Student: The target is a DUF1878 domain-containing protein from Bacillaceae: METIEERVERLEFYNELTVKSIDLSAYPFYALIMENKLTEEEMQETEELCTRLAKKYEVMQEEGFVHYTALLIEFAGMLTPKLKPRQAIMALRDQDLFLPLMKKLYELSLTYE

The starting antibody Fv is: VH: QVQLQESGPGLVKPSETLSLTCTVSGFDDQVLFIHWVRQAPGKGLEWLGVISNLELKVYNTPFTSRLTISVDTSKNQFSLKLSSVTAADTAVYYCARLWYGYFDHWGQGTLVTVSS VL: EIVLTQSPDFQSVTPKEKVTITCRASQSIGRNLHWYQQKPDQSPKLLIKHASTLVSGIPSRFSGSGSGTDFTLTINSLEAEDAATYYCQQFRNPRTTFGQGTKLEIK

Structure prediction before any mutation:
């Protein structure tokens, strides 16, 4: 019978094999989650935040808004402290997640480079 | 550790401009949000606006014509100016950092009295 | 604008009693509600974040509950040092708002 510790070791080994077998450069957001040790709940919170803001962005565009600063303020203010806002935006954009929103947020995040 | 400290004159005459500075230290955020909140004597907390270290800002609607919030990133100083003040603007003024949806750090507050 | 309405505005309470303060949002804010304590001449102090998460260093007699529009702060055995004004705060959009406050006094 496998102990809990033996099960964790086996799963960690399988994870190493899996990571060696895939191209993580295509999945920068998942790489960012693993690097920063986000829990499943924290990942879900991030996705829910992005879903809500993507809908806000669509409504704002339909209503003729031209300034979207509030979206970056809300995104960065609600994002888990484990992630840096610009890094998260880039990772999501580069994994084609929430793409219209992430392109806008990235543009806003570069205002003072 | 993040530390915030408000400073400014304690007394301002009616019709003049109230000017405050919030000095922030100990942060390493890529995007830092500093909020200004005030509290009239015996009253509740009133949000005035927010600015980032990238100069992105939003003002509370009643203040859009009188309020200017700015930042000097070289000095880590955030400034608030409120023009055409009246006695109704007498309050303790706070700066605070928003973090994960809540204010995790507040300055000590500075009282500004508007009086002749 | 999201309006937060607290109840009661004021309460005089006996030590050791259970105290309940409510905060109602004008629209759903999920769990994006936070509770602060403010004593005279002091800055607000965070007690509860995200509706129910107790902040490190805050006594366990404080607890929070709720989601959506209805939220509750509970003090299970009131102590004299808990005499203060309590505020709820939301950040579901960039315009954060506060409840009007609930002042607790000790009998």
């Amino acid at each position: 019978m496998e102990t809990i510790e033996e099960r964790v070791e086996r799963l960690e080994f399988y994870n190493e094999l899996t990571v060696k077998s895939i191209d993580l450069s295509a999945y920068p957001f998942y790489a960012l989650i693993m690097e920063n040790k986000l829990t499943e709940e924290e990942m879900q919170e991030t996705e829910e935040l992005c879903t809500r803001l993507a809908k806000k962005y669509e409504v704002m565009q339909e209503e003729g808004f031209v300034h979207y600063t509030a979206l970056l303020i809300e995104f960065a203010g609600m994002l888990t402290p484990k992630l840096k806002p610009r890094q998260a935006i880039m990772a999501l954009r580069d994994q084609d997640l929430f793409l219209p929103l992430m392109k806008k947020l990235y543009e806003l995040s570069l205002t003072y480079e | 550790q993040v530390q915030l400290q408000e400073s400014g004159p304690g007394l301002v005459k009616p019709s003049e401009t109230l000017s405050l500075t919030c000095t922030v230290s100990g942060f390493d955020d890529q995007v830092l949000f500093i909020h200004w909140v005030r509290q009239a004597p015996g009253k509740g907390l009133e949000w005035l606006g927010v600015i980032s270290n990238l100069e992105l800002k939003v003002y509370n609607t009643p203040f859009t014509s009188r309020l200017t919030i700015s930042v000097d990133t070289s000095k880590n100083q955030f400034s608030l100016k409120l023009s055409s003040v009246t006695a109704a603007d007498t309050a303790v003024y706070y700066c605070a950092r928003l973090w994960y949806g809540y204010f995790d750090h507040w300055g000590q507050g500075t009282l500004v009295t508007v009086s002749s | 604008e999201i309006v937060l309405t607290q109840s009661p505005d004021f309460q005089s309470v006996t030590p050791k009693e259970k105290v309940t303060i409510t905060c109602r949002a004008s629209q759903s804010i999920g769990r994006n509600l936070h509770w602060y304590q403010q004593k005279p001449d002091q800055s607000p102090k965070l007690l509860i974040k995200h509706a129910s998460t107790l902040v490190s260093g805050i006594p366990s007699r404080f607890s929070g509950s709720g989601s959506g529009t209805d939220f509750t702060l509970t003090i299970n055995s009131l102590e004299a040092e808990d005499a203060a004004t309590y505020y709820c705060q939301q950040f579901r959009n960039p315009r954060t708002t506060f409840g009007q406050g609930t002042k607790l006094e000790i009998k």

Tutor: Every structure and every effect on binding here comes from computation, not experiment.

Student: Numbering sequentially along each chain, VH Leu56 rests against target Thr69 and Leu72. How does the Leu56 to Phe variant bind compared with the start?

Tutor: It is predicted to bind more weakly, so Leu stays. No reliable pose emerges, but the rigid ring may be too bulky here.

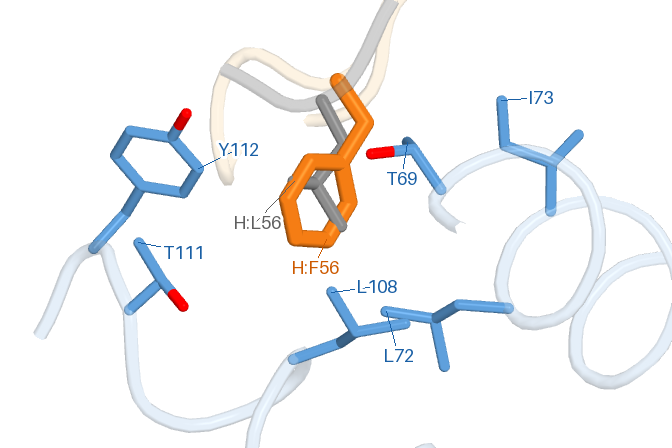
VH Leu56 to Phe, with the old side chain gray, the new one orange, and target residues including Thr69 and Leu72 blue. Only one of the repeated predictions is pictured each time, with dashes for its possible hydrogen bonds; the discussion ignores those that don't recur across predictions.

Student: VH Glu55 lies against target Tyr112. Is the Glu55 to Gly variant a stronger binder?

Tutor: Yes, stronger in the prediction, and it carries forward. Gly only grazes target Glu113, but VH Leu54 gains a backbone hydrogen bond to that residue. VH Phe33 reaches target Leu72 and VH Leu56 reaches target Thr111, while VH Gln30 loses its hydrogen bond to target Arg86 and VH Tyr100 leaves target Met78. Glycine probably lets the loop settle while removing a negative charge near the target's glutamate.

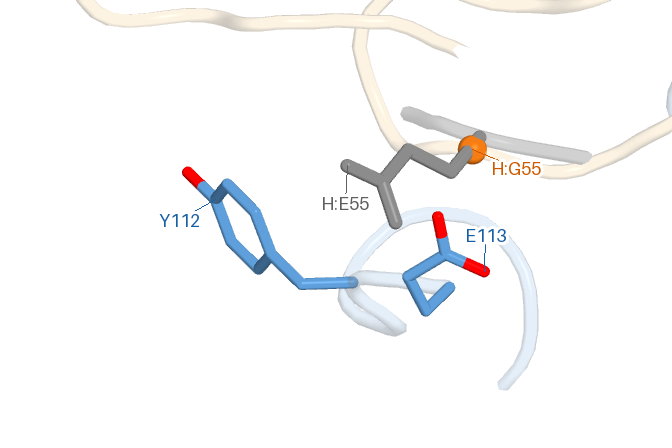
VH Glu55 to Gly, beside target Tyr112 and Glu113.

Student: VL Phe91 covers target Ile73, Glu74, Gly77 and Met78. How does Phe91 to Ser stack up against the best design so far?

Tutor: Far behind it in predicted binding, with no trustworthy pose. Small, polar serine probably leaves that stretch of helix uncovered.

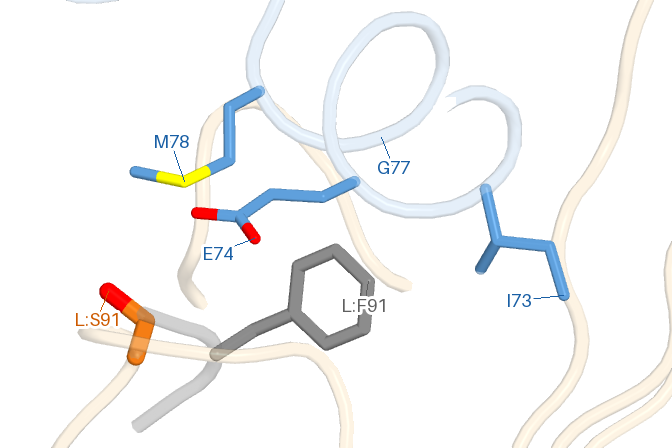
VL Phe91 to Ser, with target Ile73, Glu74, Gly77 and Met78.

Student: VL Asn93 only brushes target Lys56 and Glu74. After Asn93 to Ser, does the binder attach better?

Tutor: No, it is expected to attach less well. The pose is uncertain, and such faint original contacts don't explain the loss.

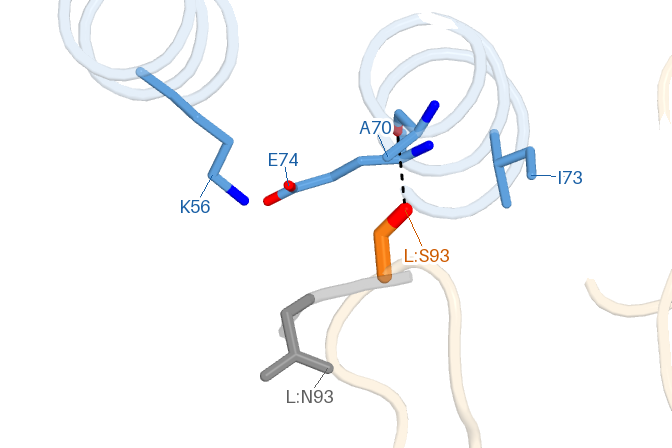
VL Asn93 to Ser, near target Lys56 and Glu74.

Student: VH Tyr100, in CDR-H3, hydrogen-bonds to target Glu45, pairs backbones with target Gly77, and lies along the target's Leu79, Thr80 and Pro81 loop. Would Tyr100 to His strengthen the grip?

Tutor: No, the modelled grip weakens greatly, and no dependable pose remains. The shorter ring may be unable to cover the loop and reach the glutamate together.

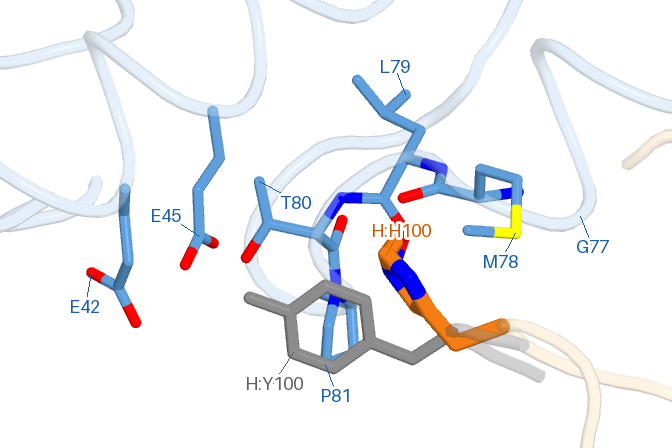
VH Tyr100 to His, with target Glu45 and Gly77 through Pro81.

Student: Should VH Tyr100 to Lys, replacing that same ring, go into affinity maturation?

Tutor: No, it seems to undermine predicted binding severely. Lysine could in principle pair with a glutamate, but no convincing pose supports that. The site probably prefers tyrosine's broad ring and hydroxyl.

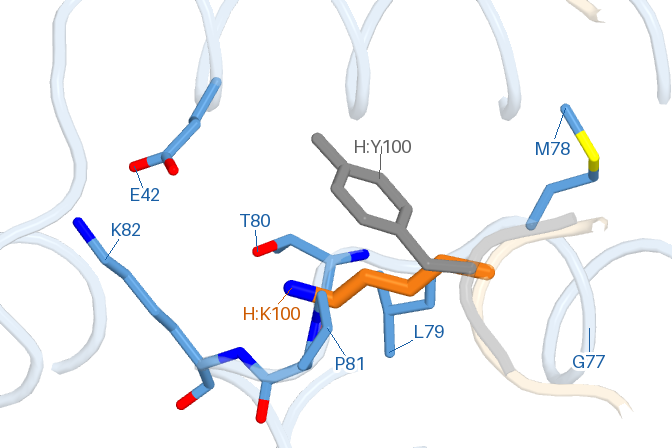
VH Tyr100 to Lys, laid onto the earlier design's pose, near target Glu42 and Gly77 through Lys82.

Student: Back at VL Phe91, against the target helix, describe how the Phe91 to Ile variant binds.

Tutor: Far more weakly than the best design so far, by prediction, and its placement is unresolved. Hydrophobicity alone seems insufficient: isoleucine branches near the backbone and may lack the reach.

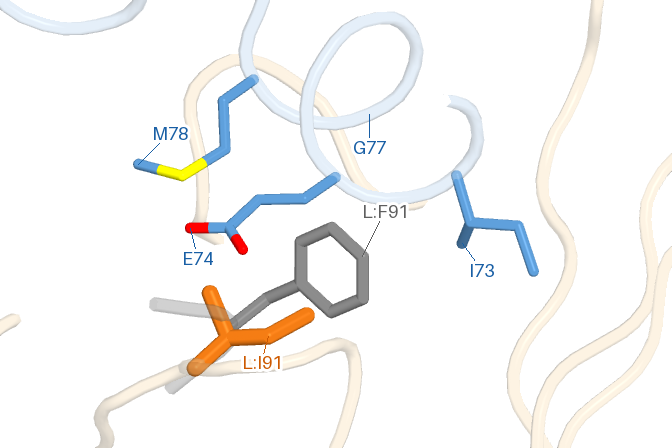
VL Phe91 to Ile, with target Ile73, Glu74, Gly77 and Met78.

Student: VL Pro94, in CDR-L3, sits on target Ala70 and Ile73. Does Pro94 to Gly make a stronger binder?

Tutor: Yes, computed binding is stronger, and the mutation is kept. Gly only skims the helix, but neighbouring VL Asn93 now hydrogen-bonds to target Lys56 and, through its backbone, to target Glu74. VH Gln30 regains its bond to target Arg86, while VH Phe33 leaves target Leu72. Releasing proline's constraint probably lets the loop align its polar groups.

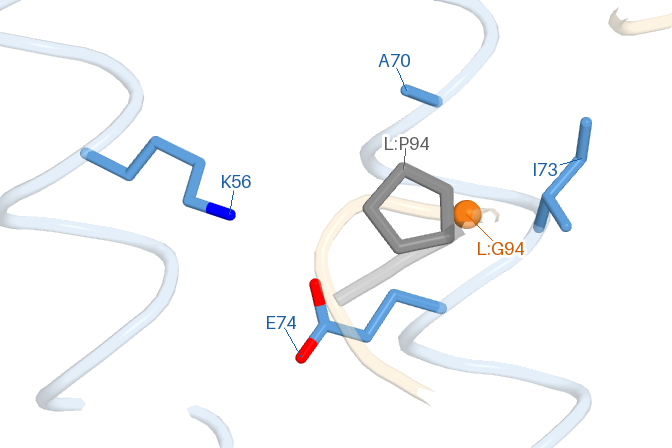
VL Pro94 to Gly, with target Lys56, Ala70, Ile73 and Glu74.

Student: VH Gly101 shares a backbone hydrogen bond with target Gly77. How does Gly101 to Asn stack up?

Tutor: Far behind the best design so far in modelled binding, without a credible pose. The backbones probably approach too closely to admit a side chain.

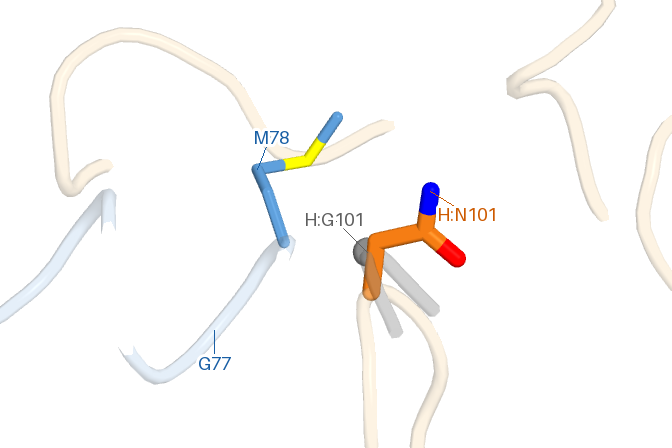
VH Gly101 to Asn, beside target Gly77 and Met78.

Student: At that same backbone contact, does VH Gly101 to Tyr help the binder attach?

Tutor: No, it is predicted to attach far less well. The geometry is uncertain, but losses with both a modest amide and a large ring suggest a lack of room.

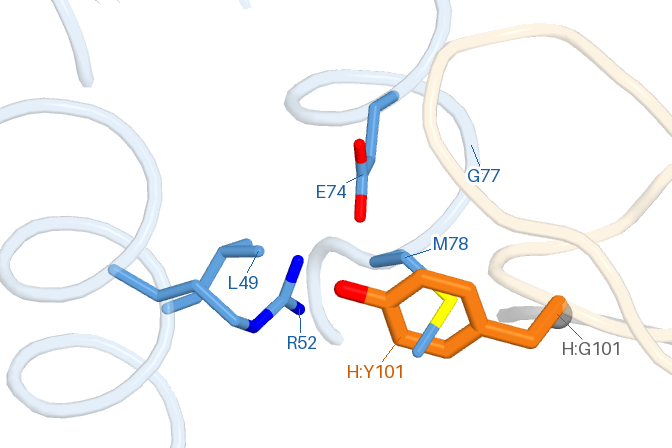
VH Gly101 to Tyr, laid onto the earlier design's pose, near target Leu49, Arg52, Glu74, Gly77 and Met78.

Student: VL Asn93 now bonds to target Lys56 and Glu74. Would Asn93 to Gln strengthen the grip?

Tutor: No, computed binding stays roughly where it was, so Asn remains. Gln keeps the backbone bond to target Glu74 but loses the bond to target Lys56, which therefore seems dispensable. Either amide may suit better than serine, though the serine variant has a different neighbour, VL Pro94.

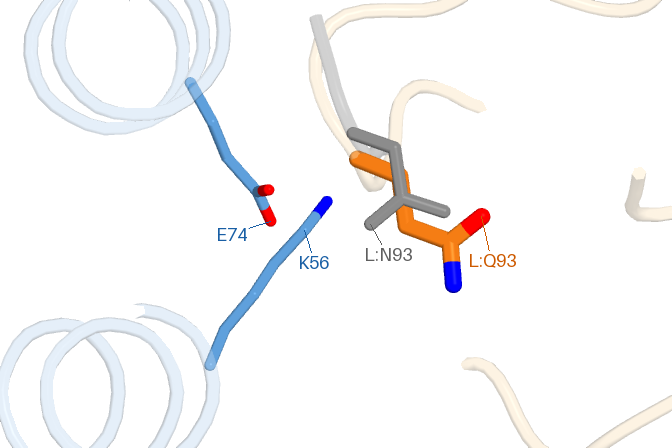
VL Asn93 to Gln, with target Lys56 and Glu74.

Student: VL Arg92 presses against target Arg52, another positive charge. Should Arg92 to His go into affinity maturation?

Tutor: It's optional: predicted binding seems unaffected, and Arg stays. His hardly reaches target Arg52 and Glu74. VH Phe33, VH Leu56 and VL Asn93 gain packing, but VH Gln30 loses its hydrogen bond. Reduced repulsion and new packing may simply offset the lost contacts.

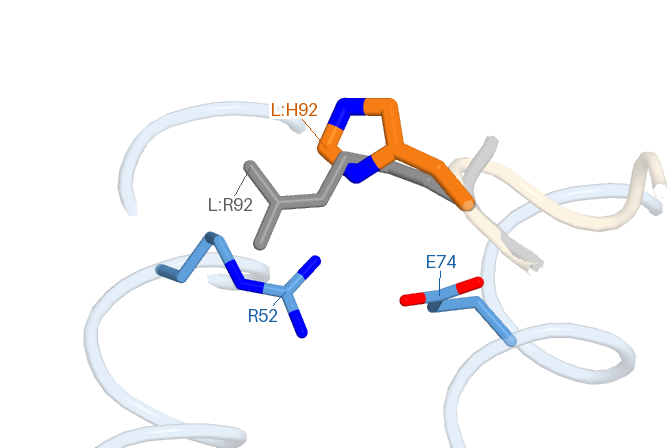
VL Arg92 to His, with target Arg52 and Glu74.

Student: VH Phe33, in CDR-H1, contacts target Ile73 and Ala76. Describe how Phe33 to Leu compares with the best design so far.

Tutor: It is predicted to bind much more tightly, and it carries forward. Leu keeps only the Ile73 contact, but VH Val31 now meets target Ala76, VH Gln30 meets target Pro85, and VH Leu56 replaces VH Val58 against target Ile73. The smaller side chain probably lets its neighbours close around the helix.

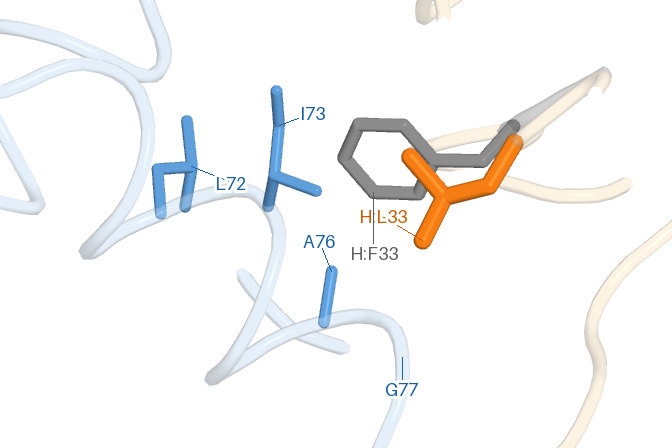
VH Phe33 to Leu, with target Leu72, Ile73, Ala76 and Gly77.

Student: VL Phe91 still spans target Ile73, Glu74, Gly77 and Met78. Is Phe91 to Met a stronger binder?

Tutor: No, it is expected to bind about as well, and Phe stays. Met holds target Glu74 and Met78, while VH Val58 regains target Ile73. Its long, flexible, nonpolar chain apparently supplies reach that serine and isoleucine lack.

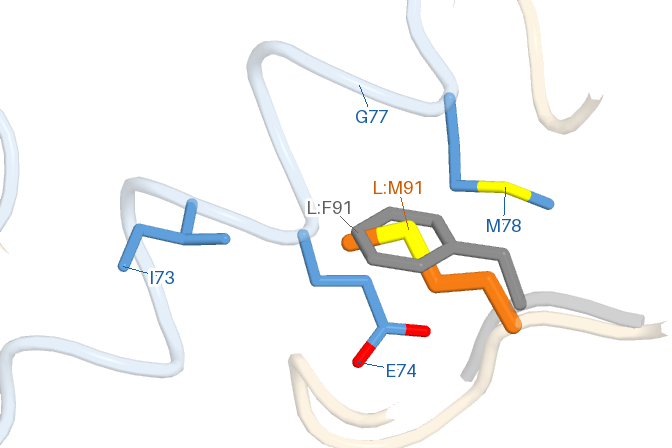
VL Phe91 to Met, with target Ile73, Glu74, Gly77 and Met78.

Student: VH Val58, in CDR-H2, touches target Ala70. How does Val58 to Trp stack up?

Tutor: Behind the best design so far on predicted binding. Trp still touches target Ala70 and VH Leu33 gains target Ala76, but VH Leu56 loses target Ile73. The extra bulk may disturb neighbouring packing.

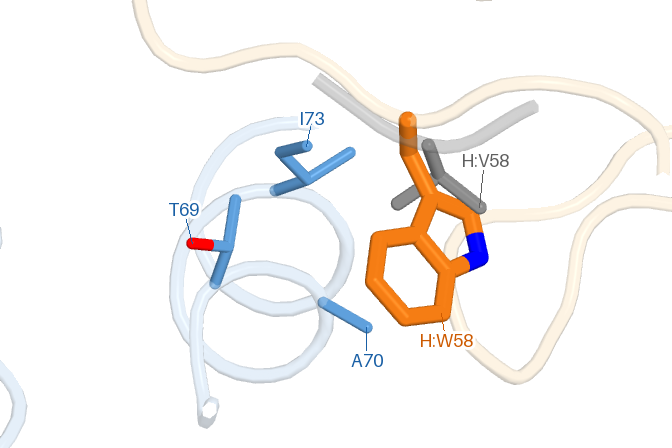
VH Val58 to Trp, with target Thr69, Ala70 and Ile73.

Student: Which design is best overall?

Tutor: The one combining VH Glu55 to Gly, VL Pro94 to Gly and VH Phe33 to Leu, predicted to bind far better than the start: VH: QVQLQESGPGLVKPSETLSLTCTVSGFDDQVLLIHWVRQAPGKGLEWLGVISNLGLKVYNTPFTSRLTISVDTSKNQFSLKLSSVTAADTAVYYCARLWYGYFDHWGQGTLVTVSS VL: EIVLTQSPDFQSVTPKEKVTITCRASQSIGRNLHWYQQKPDQSPKLLIKHASTLVSGIPSRFSGSGSGTDFTLTINSLEAEDAATYYCQQFRNGRTTFGQGTKLEIK

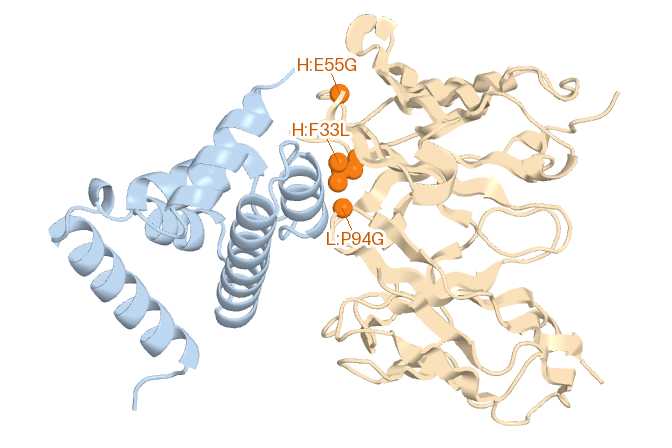
The final complex, with the target pale blue, the binder pale orange, and side chains differing from the start as orange spheres.

Student: What does this target want from a binder?

Tutor: The predictions favor VH Tyr100 reaching target Glu45 and covering the loop around target Pro81, with VH Gly101 allowing a close backbone approach to target Gly77. Against the target helix bearing Ile73, they favor Phe or Met at VL 91 and moderate aliphatic side chains: VH Leu33, Leu56 and Val58. Glycine is preferred at VH 55 and VL 94, probably helping neighbours form hydrogen bonds. VL 92 accepts Arg or His, and VL 93 Asn or Gln.

They argue against aromatic bulk at VH 33, 56 and 58, side chains at VH 101, His or Lys at VH 100, Ser or Ile at VL 91, and Ser at VL 93.